# Reviewing swaps in a minibinder against a kinase

The binder covers a broad surface of its target, a kinase, running from a stretch near the N-terminus across several loops to helices near the C-terminus. This surface mixes charged, aromatic and aliphatic side chains.

Target sequence: MIPETFRNSPIPRDQAWLAALPAAIEERLTVWDLRPDGPVAHGSHALAIPVTRDGTPLVLRLNAPSEDVTSHVEALRFWQGRGTVLLIDADPTASAMLLERLDMHRTALDLPSDEAMAVLGVMARRLAVSAPPTARSTADLAHARASTLEAAWARQGRPFDVAFLREGEKAAETLITTSSDLAVNGDLHSAQVLAGSREPWLTVDPILLRGDIAYDLARVLWTRLDEMPDDTAITGHLDIVTDSADLPLDHARNWVVFRAVDYWLWGQANGLTEDPLRCHRLITALT

Starting binder, 63 residues: RKVYLEQKNGGESREKTVDLDQSDEDLEKELSKFFPKFTAEQIKQLIKDLKNYRFFYYFFFYR

Nothing here is measured: all structures and outcomes are computational predictions. Each trial applies its swaps to the best design so far and is compared with it. Swapped residues always belong to the binder.

## Trial 1: E12->G/Q42->A

E12, in strand 2, pairs its backbone with target T273 and E274, despite sharing the latter's charge. Q42, in helix 2, hydrogen-bonds to the backbone of target N8. The double swap is predicted to leave affinity about unchanged.

The pose shifts, with G12 grazing target W266 and A42 meeting P10. Neither original side chain seems essential here. The swaps are not kept.

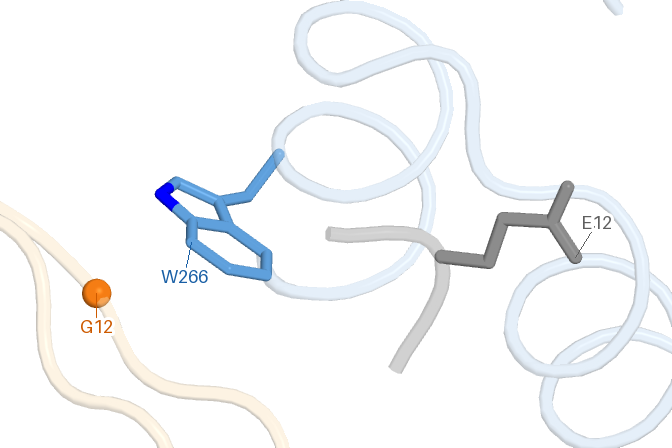
E12->G near target W266, with the old binder laid onto the new pose (old side chains gray, new ones orange, target residues blue). The close-ups each come from a single predicted structure, whose polar contacts are dashed; only those that persist from model to model count as bonds in the text.

## Trial 2: N9->I/R14->K

N9, in strand 1, only brushes target I11 and P12. R14, in strand 2, lies against target W266 and L272 and makes a backbone hydrogen bond to D275. Assuming the binder acquires both swaps, the modelled complex will be far more stable.

In a shifted pose, I9 nestles against target W266, N270 and L272, its backbone bonding to W266, while K14 retains L272. Covering this largely nonpolar patch with isoleucine plausibly helps, though the swaps are not tested separately. Both carry forward.

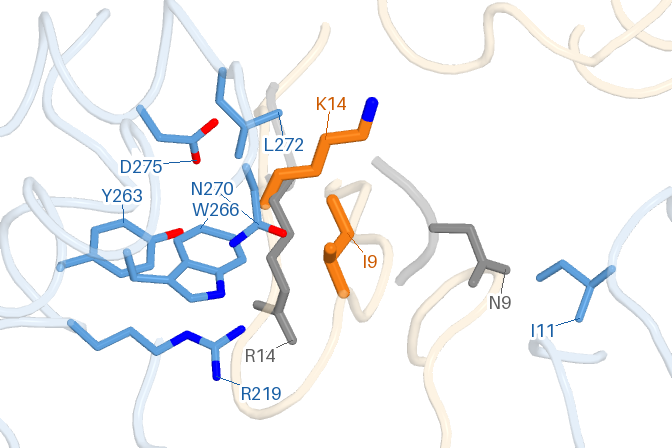
N9->I/R14->K with target residues including W266, N270 and L272.

## Trial 3: T17->I/R54->P

T17, in strand 2, hydrogen-bonds to the backbone of target T223. Loop residue R54 pairs backbones with target H42. If these swaps are introduced, binding is predicted to improve.

The pose moves again, placing I17 against target L109 and T223, and P54 against H105. Added nonpolar contact or a stiffer loop could be responsible. Both swaps carry forward.

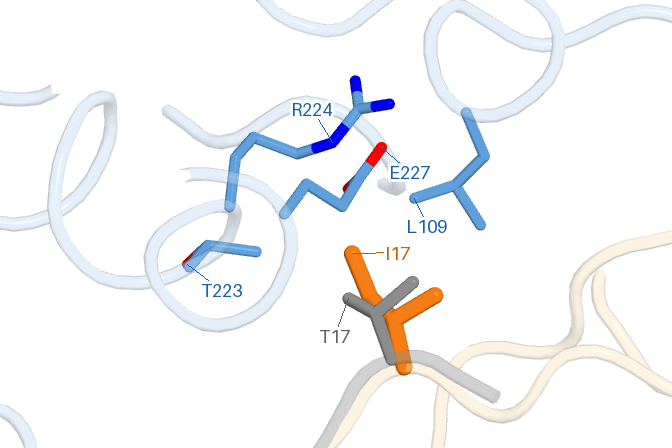
T17->I with target L109, T223, R224 and E227.

## Trial 4: E12->K/E15->K

E12 now rests against target W266. E15, also in strand 2, forms a salt bridge with target R219 and hydrogen bonds with W222 and T223. The swaps compromise predicted affinity.

K12 gains a salt bridge with target D262 but approaches the positive R145. K15 puts positive charge beside target R219, which also loses its bonds to binder Y4 and E6. Disruption around that arginine is the likely cost, and the pair is dropped.

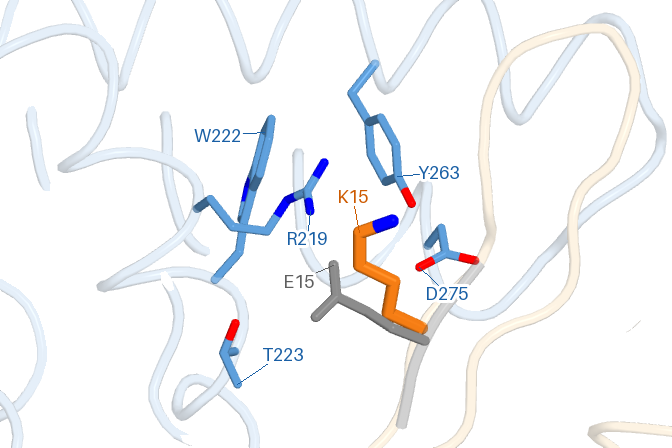
E15->K with target residues including R219, W222 and T223.

## Trial 5: F55->Y/Y58->E

Loop residue F55 contacts target P39, A41 and H105 and pairs backbones with H42. Y58, in strand 3, skims target H42 and G43. With both swaps, the complex is expected to be about as stable as before.

Y55 reproduces the phenylalanine's contacts, while E58 finds no lasting partner. The ring at 55 survives, and position 58 apparently has little to lose in this pose. Neither swap is kept.

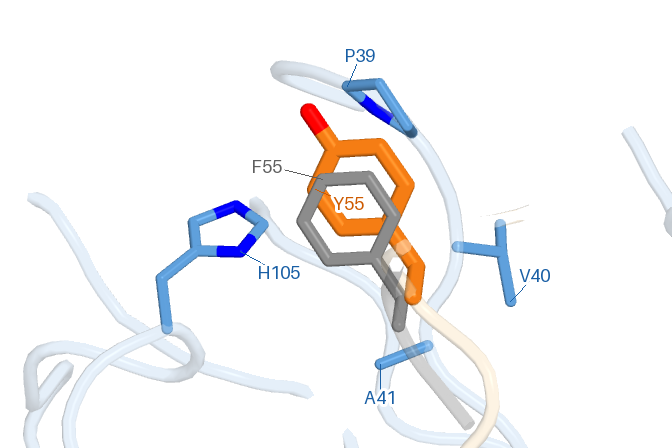
F55->Y with target P39, V40, A41 and H105.

## Trial 6: I9->P/R63->I

I9 holds target W266, N270 and L272, with a backbone hydrogen bond to W266. The terminal R63 forms a salt bridge with target E67. If the binder takes these swaps, predicted binding will weaken sharply.

P9 still touches target W266 and N270 but loses L272 and the hydrogen bond. I63 trades the salt bridge for contact with target P12. Proline lacks an amide hydrogen and may distort the strand, but either swap could contribute. Both are dropped.

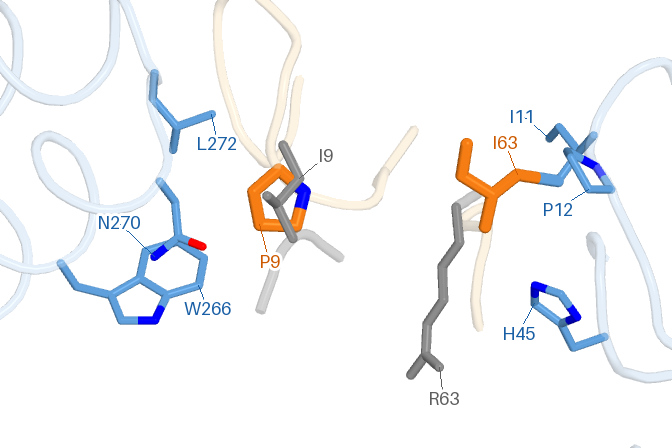
I9->P/R63->I, with the old binder laid onto the new pose, near target residues including P12, W266 and L272.

## Trial 7: V3->P/E15->T

V3, in strand 1, makes only glancing contact with target L109. E15 bonds to target R219, W222 and T223. The pair severely compromises predicted affinity.

The variant cannot be placed reliably, so its contacts are unknown. Threonine removes the charge that suits target R219, and proline may separately damage the binder's sheet. Neither is kept.

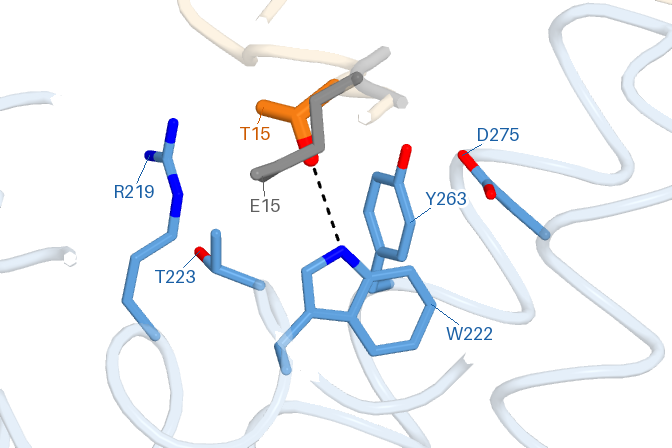
E15->T with target residues including R219, W222 and T223.

## Trial 8: Y4->Q/Q42->R

Y4, in strand 1, lies against target H189, A191 and T223 and hydrogen-bonds to R219. Q42 now touches target P10. Assuming both swaps are made, the modelled complex will be much less stable.

Q4 hydrogen-bonds to target H189 and retains A191, but loses T223 and R219. R42 still touches target P10. This points toward the missing tyrosine, whose ring and hydroxyl serve different partners, without isolating it. The pair is dropped.

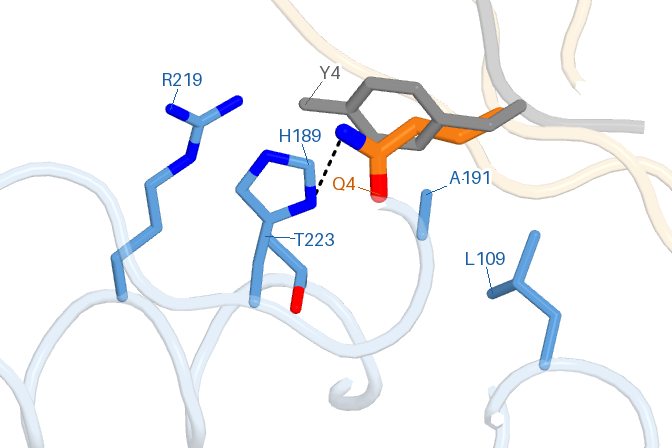
Y4->Q with target L109, H189, A191, R219 and T223.

## Trial 9: F56->P/F59->V

Loop residue F56 contacts target T5 and H42, while F59, in strand 3, just reaches target G43. If these swaps are introduced, binding is expected to improve.

The binder resettles, with P56 against target H105 and V59 pairing backbones with S44. Valine favors strands and proline restricts loops, so the gain may come from backbone geometry. It comes despite losing the salt bridge from binder K2 to target E227. Both swaps carry forward.

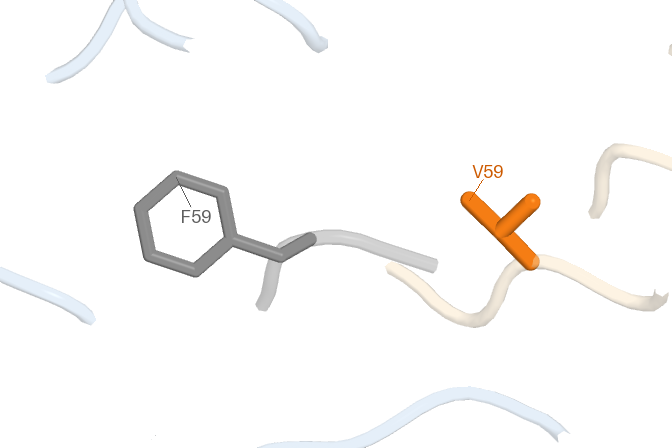
F59->V, with the old binder laid onto the new pose and no target residue close enough to draw.

## Trial 10: D49->E/Y53->S

D49, in helix 2, touches target T5 and hydrogen-bonds to N8. Loop residue Y53 covers target T5, A41 and H42, bonding to the H42 backbone. The swaps lower predicted affinity.

The longer E49 touches target T5 and H42 but loses N8, and S53 has no steady partner. Both losses plausibly loosen this edge of the interface. The pair is dropped.

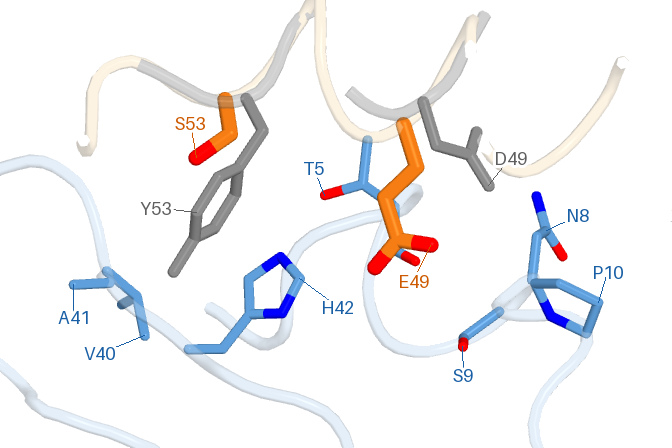
D49->E/Y53->S with target residues including T5, N8, A41 and H42.

## Trial 11: K14->H/F55->V

K14 lies along target W266 and L272. F55 now spans target P39, V40, A41, M104 and H105. With these swaps, the complex is predicted to be less stable.

H14 keeps its neighbors and adds a hydrogen bond to target D275. V55 reaches only target H105, and binder Y57 loses target M104. Valine is probably too small to bridge these loops. Neither swap is kept.

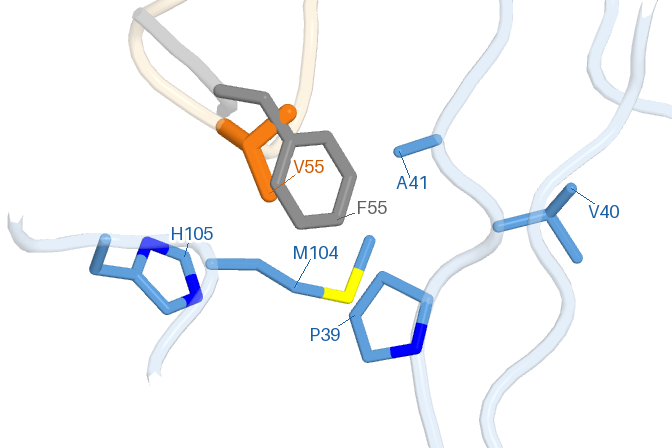
F55->V with target P39, V40, A41, M104 and H105.

## Trial 12: V3->K/E15->D

V3 has no steady target contact, whereas E15 still engages target R219, W222 and T223. If both swaps are made, predicted binding will be far weaker.

No dependable pose emerges. Aspartate preserves the charge but is shorter, suggesting that reach matters too. Lysine at 3 could instead disturb the binder's fold. Both are dropped.

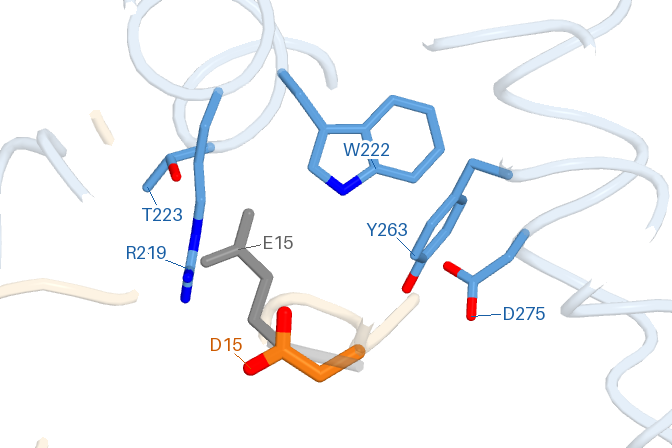
E15->D, with the variant laid onto the earlier design's pose, near target residues including R219, W222 and T223.

## Trial 13: Y58->A/Y62->F

Y58 now lies against target H42 and G43 and hydrogen-bonds to the T5 backbone. Y62, also in strand 3, touches target I11. The pair reduces predicted affinity.

A58 scarcely reaches target H42, and F62 has no lasting contact. Position 58 tolerated glutamate in trial 5, but the pose has since changed, and its tyrosine seems to have more to lose. The swaps are dropped.

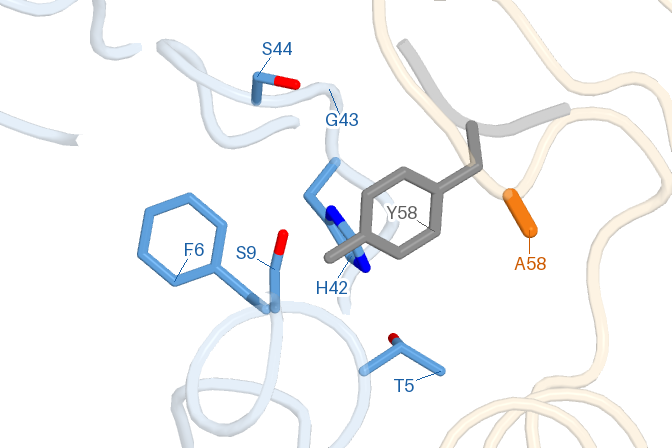
Y58->A with target residues including T5, H42 and G43.

## Trial 14: E6->R/F38->Y

E6, in strand 1, forms a salt bridge with target R219 while sitting near the acidic D187. Loop residue F38 contacts target P10 and I11. Assuming the binder acquires both swaps, modelled stability will stay about the same.

R6 bridges to target D187 and hydrogen-bonds to H189, but faces R219, which gains binder E12 as a partner. Y38 retains target P10. The electrostatic gains and losses may roughly cancel. Neither swap is kept.

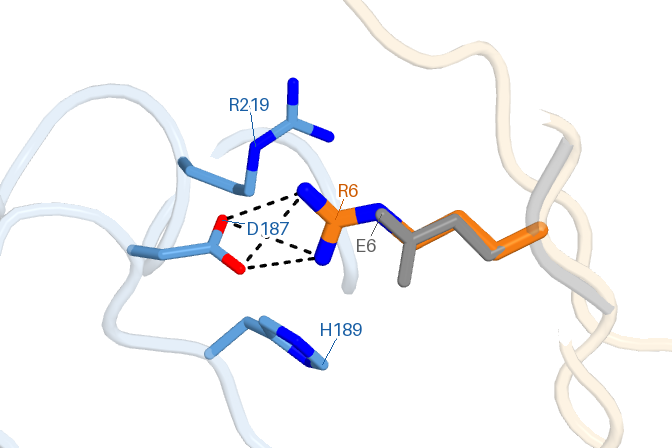
E6->R with target D187, H189 and R219.

## Trial 15: D49->E/F55->A

D49 hydrogen-bonds to target N8, and F55 bridges the target loops around A41 and M104. If these swaps are introduced, binding is predicted to weaken.

E49 again loses target N8, keeping only T5, and A55 merely grazes H105. Both changes echo earlier losses, so either could be responsible. They are dropped.

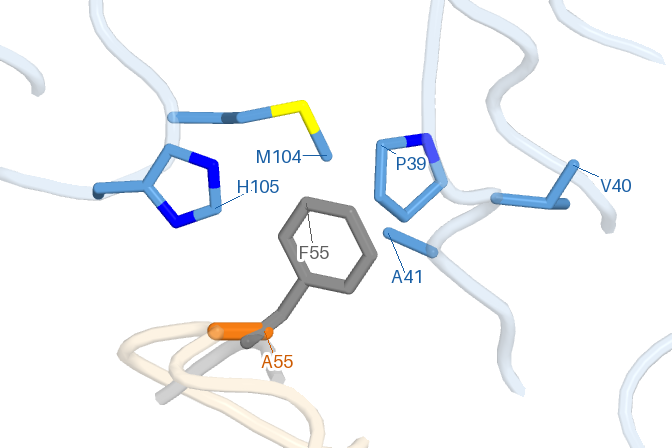
F55->A with target P39, V40, A41, M104 and H105.

## Trial 16: F55->L/F60->L

F55 covers target P39 through A41, along with M104 and H105. F60, in strand 3, touches target I11. The swaps compromise predicted affinity.

L55 retains target A41, M104 and H105 but misses P39 and V40. L60 has no steady partner, and binder Y57 loses target M104. Leucine apparently lacks the breadth of a ring at one or both sites. Neither is kept.

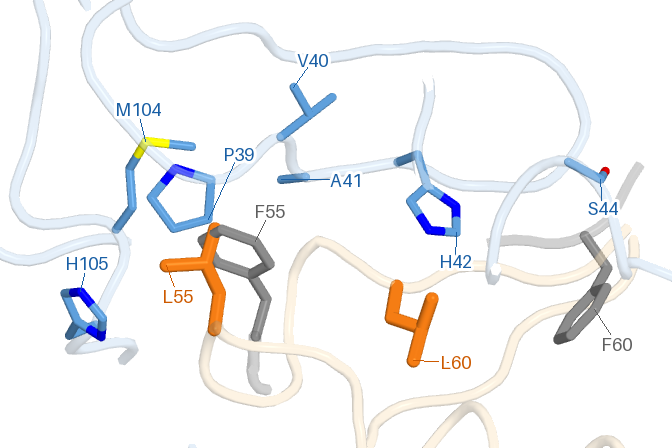
F55->L/F60->L with target residues including P39, A41, M104 and H105.

## The final design and what the predictions favor

The best design overall comes from trial 9 and carries N9->I/R14->K/T17->I/R54->P/F56->P/F59->V. Its predicted binding is far better than the starting binder's, and its interface is modelled with confidence.

Final binder: RKVYLEQKIGGESKEKIVDLDQSDEDLEKELSKFFPKFTAEQIKQLIKDLKNYPFPYYVFFYR

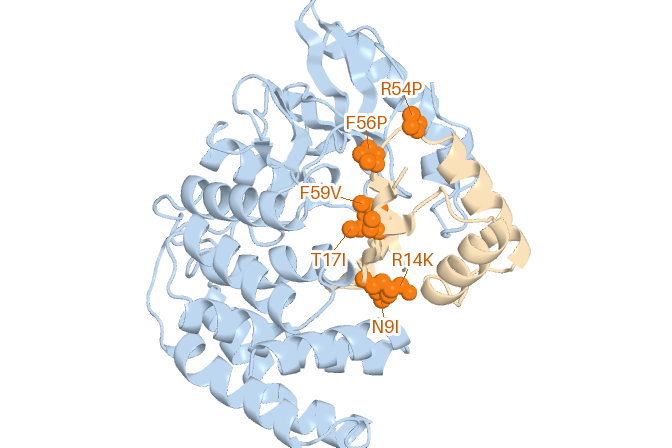
The whole final complex, with the target pale blue, the binder pale orange and side chains that differ from the start as orange spheres.

Because the swaps come in pairs, preferences at single positions are inferences. Around target R219, the predictions favor glutamate at binder position 15, reaching W222 and T223 as well, and tyrosine at 4, against H189 and A191. Target W266 and L272 suit isoleucine at 9 together with the long aliphatic stem of lysine at 14.

Across the target loops bearing A41 and H105, the predictions favor an aromatic ring at binder position 55, flanked by prolines, with valine at 59 pairing backbones with target S44. Toward the target's N-terminus, they favor aspartate at 49 and aromatic side chains at 53, 58 and 60. Binder position 6, between opposite charges, appears to accept either sign.

The changes to avoid, on these predictions, are shortening E15 or reversing its charge, shrinking the interface aromatics, lengthening D49, and placing proline in strand 1.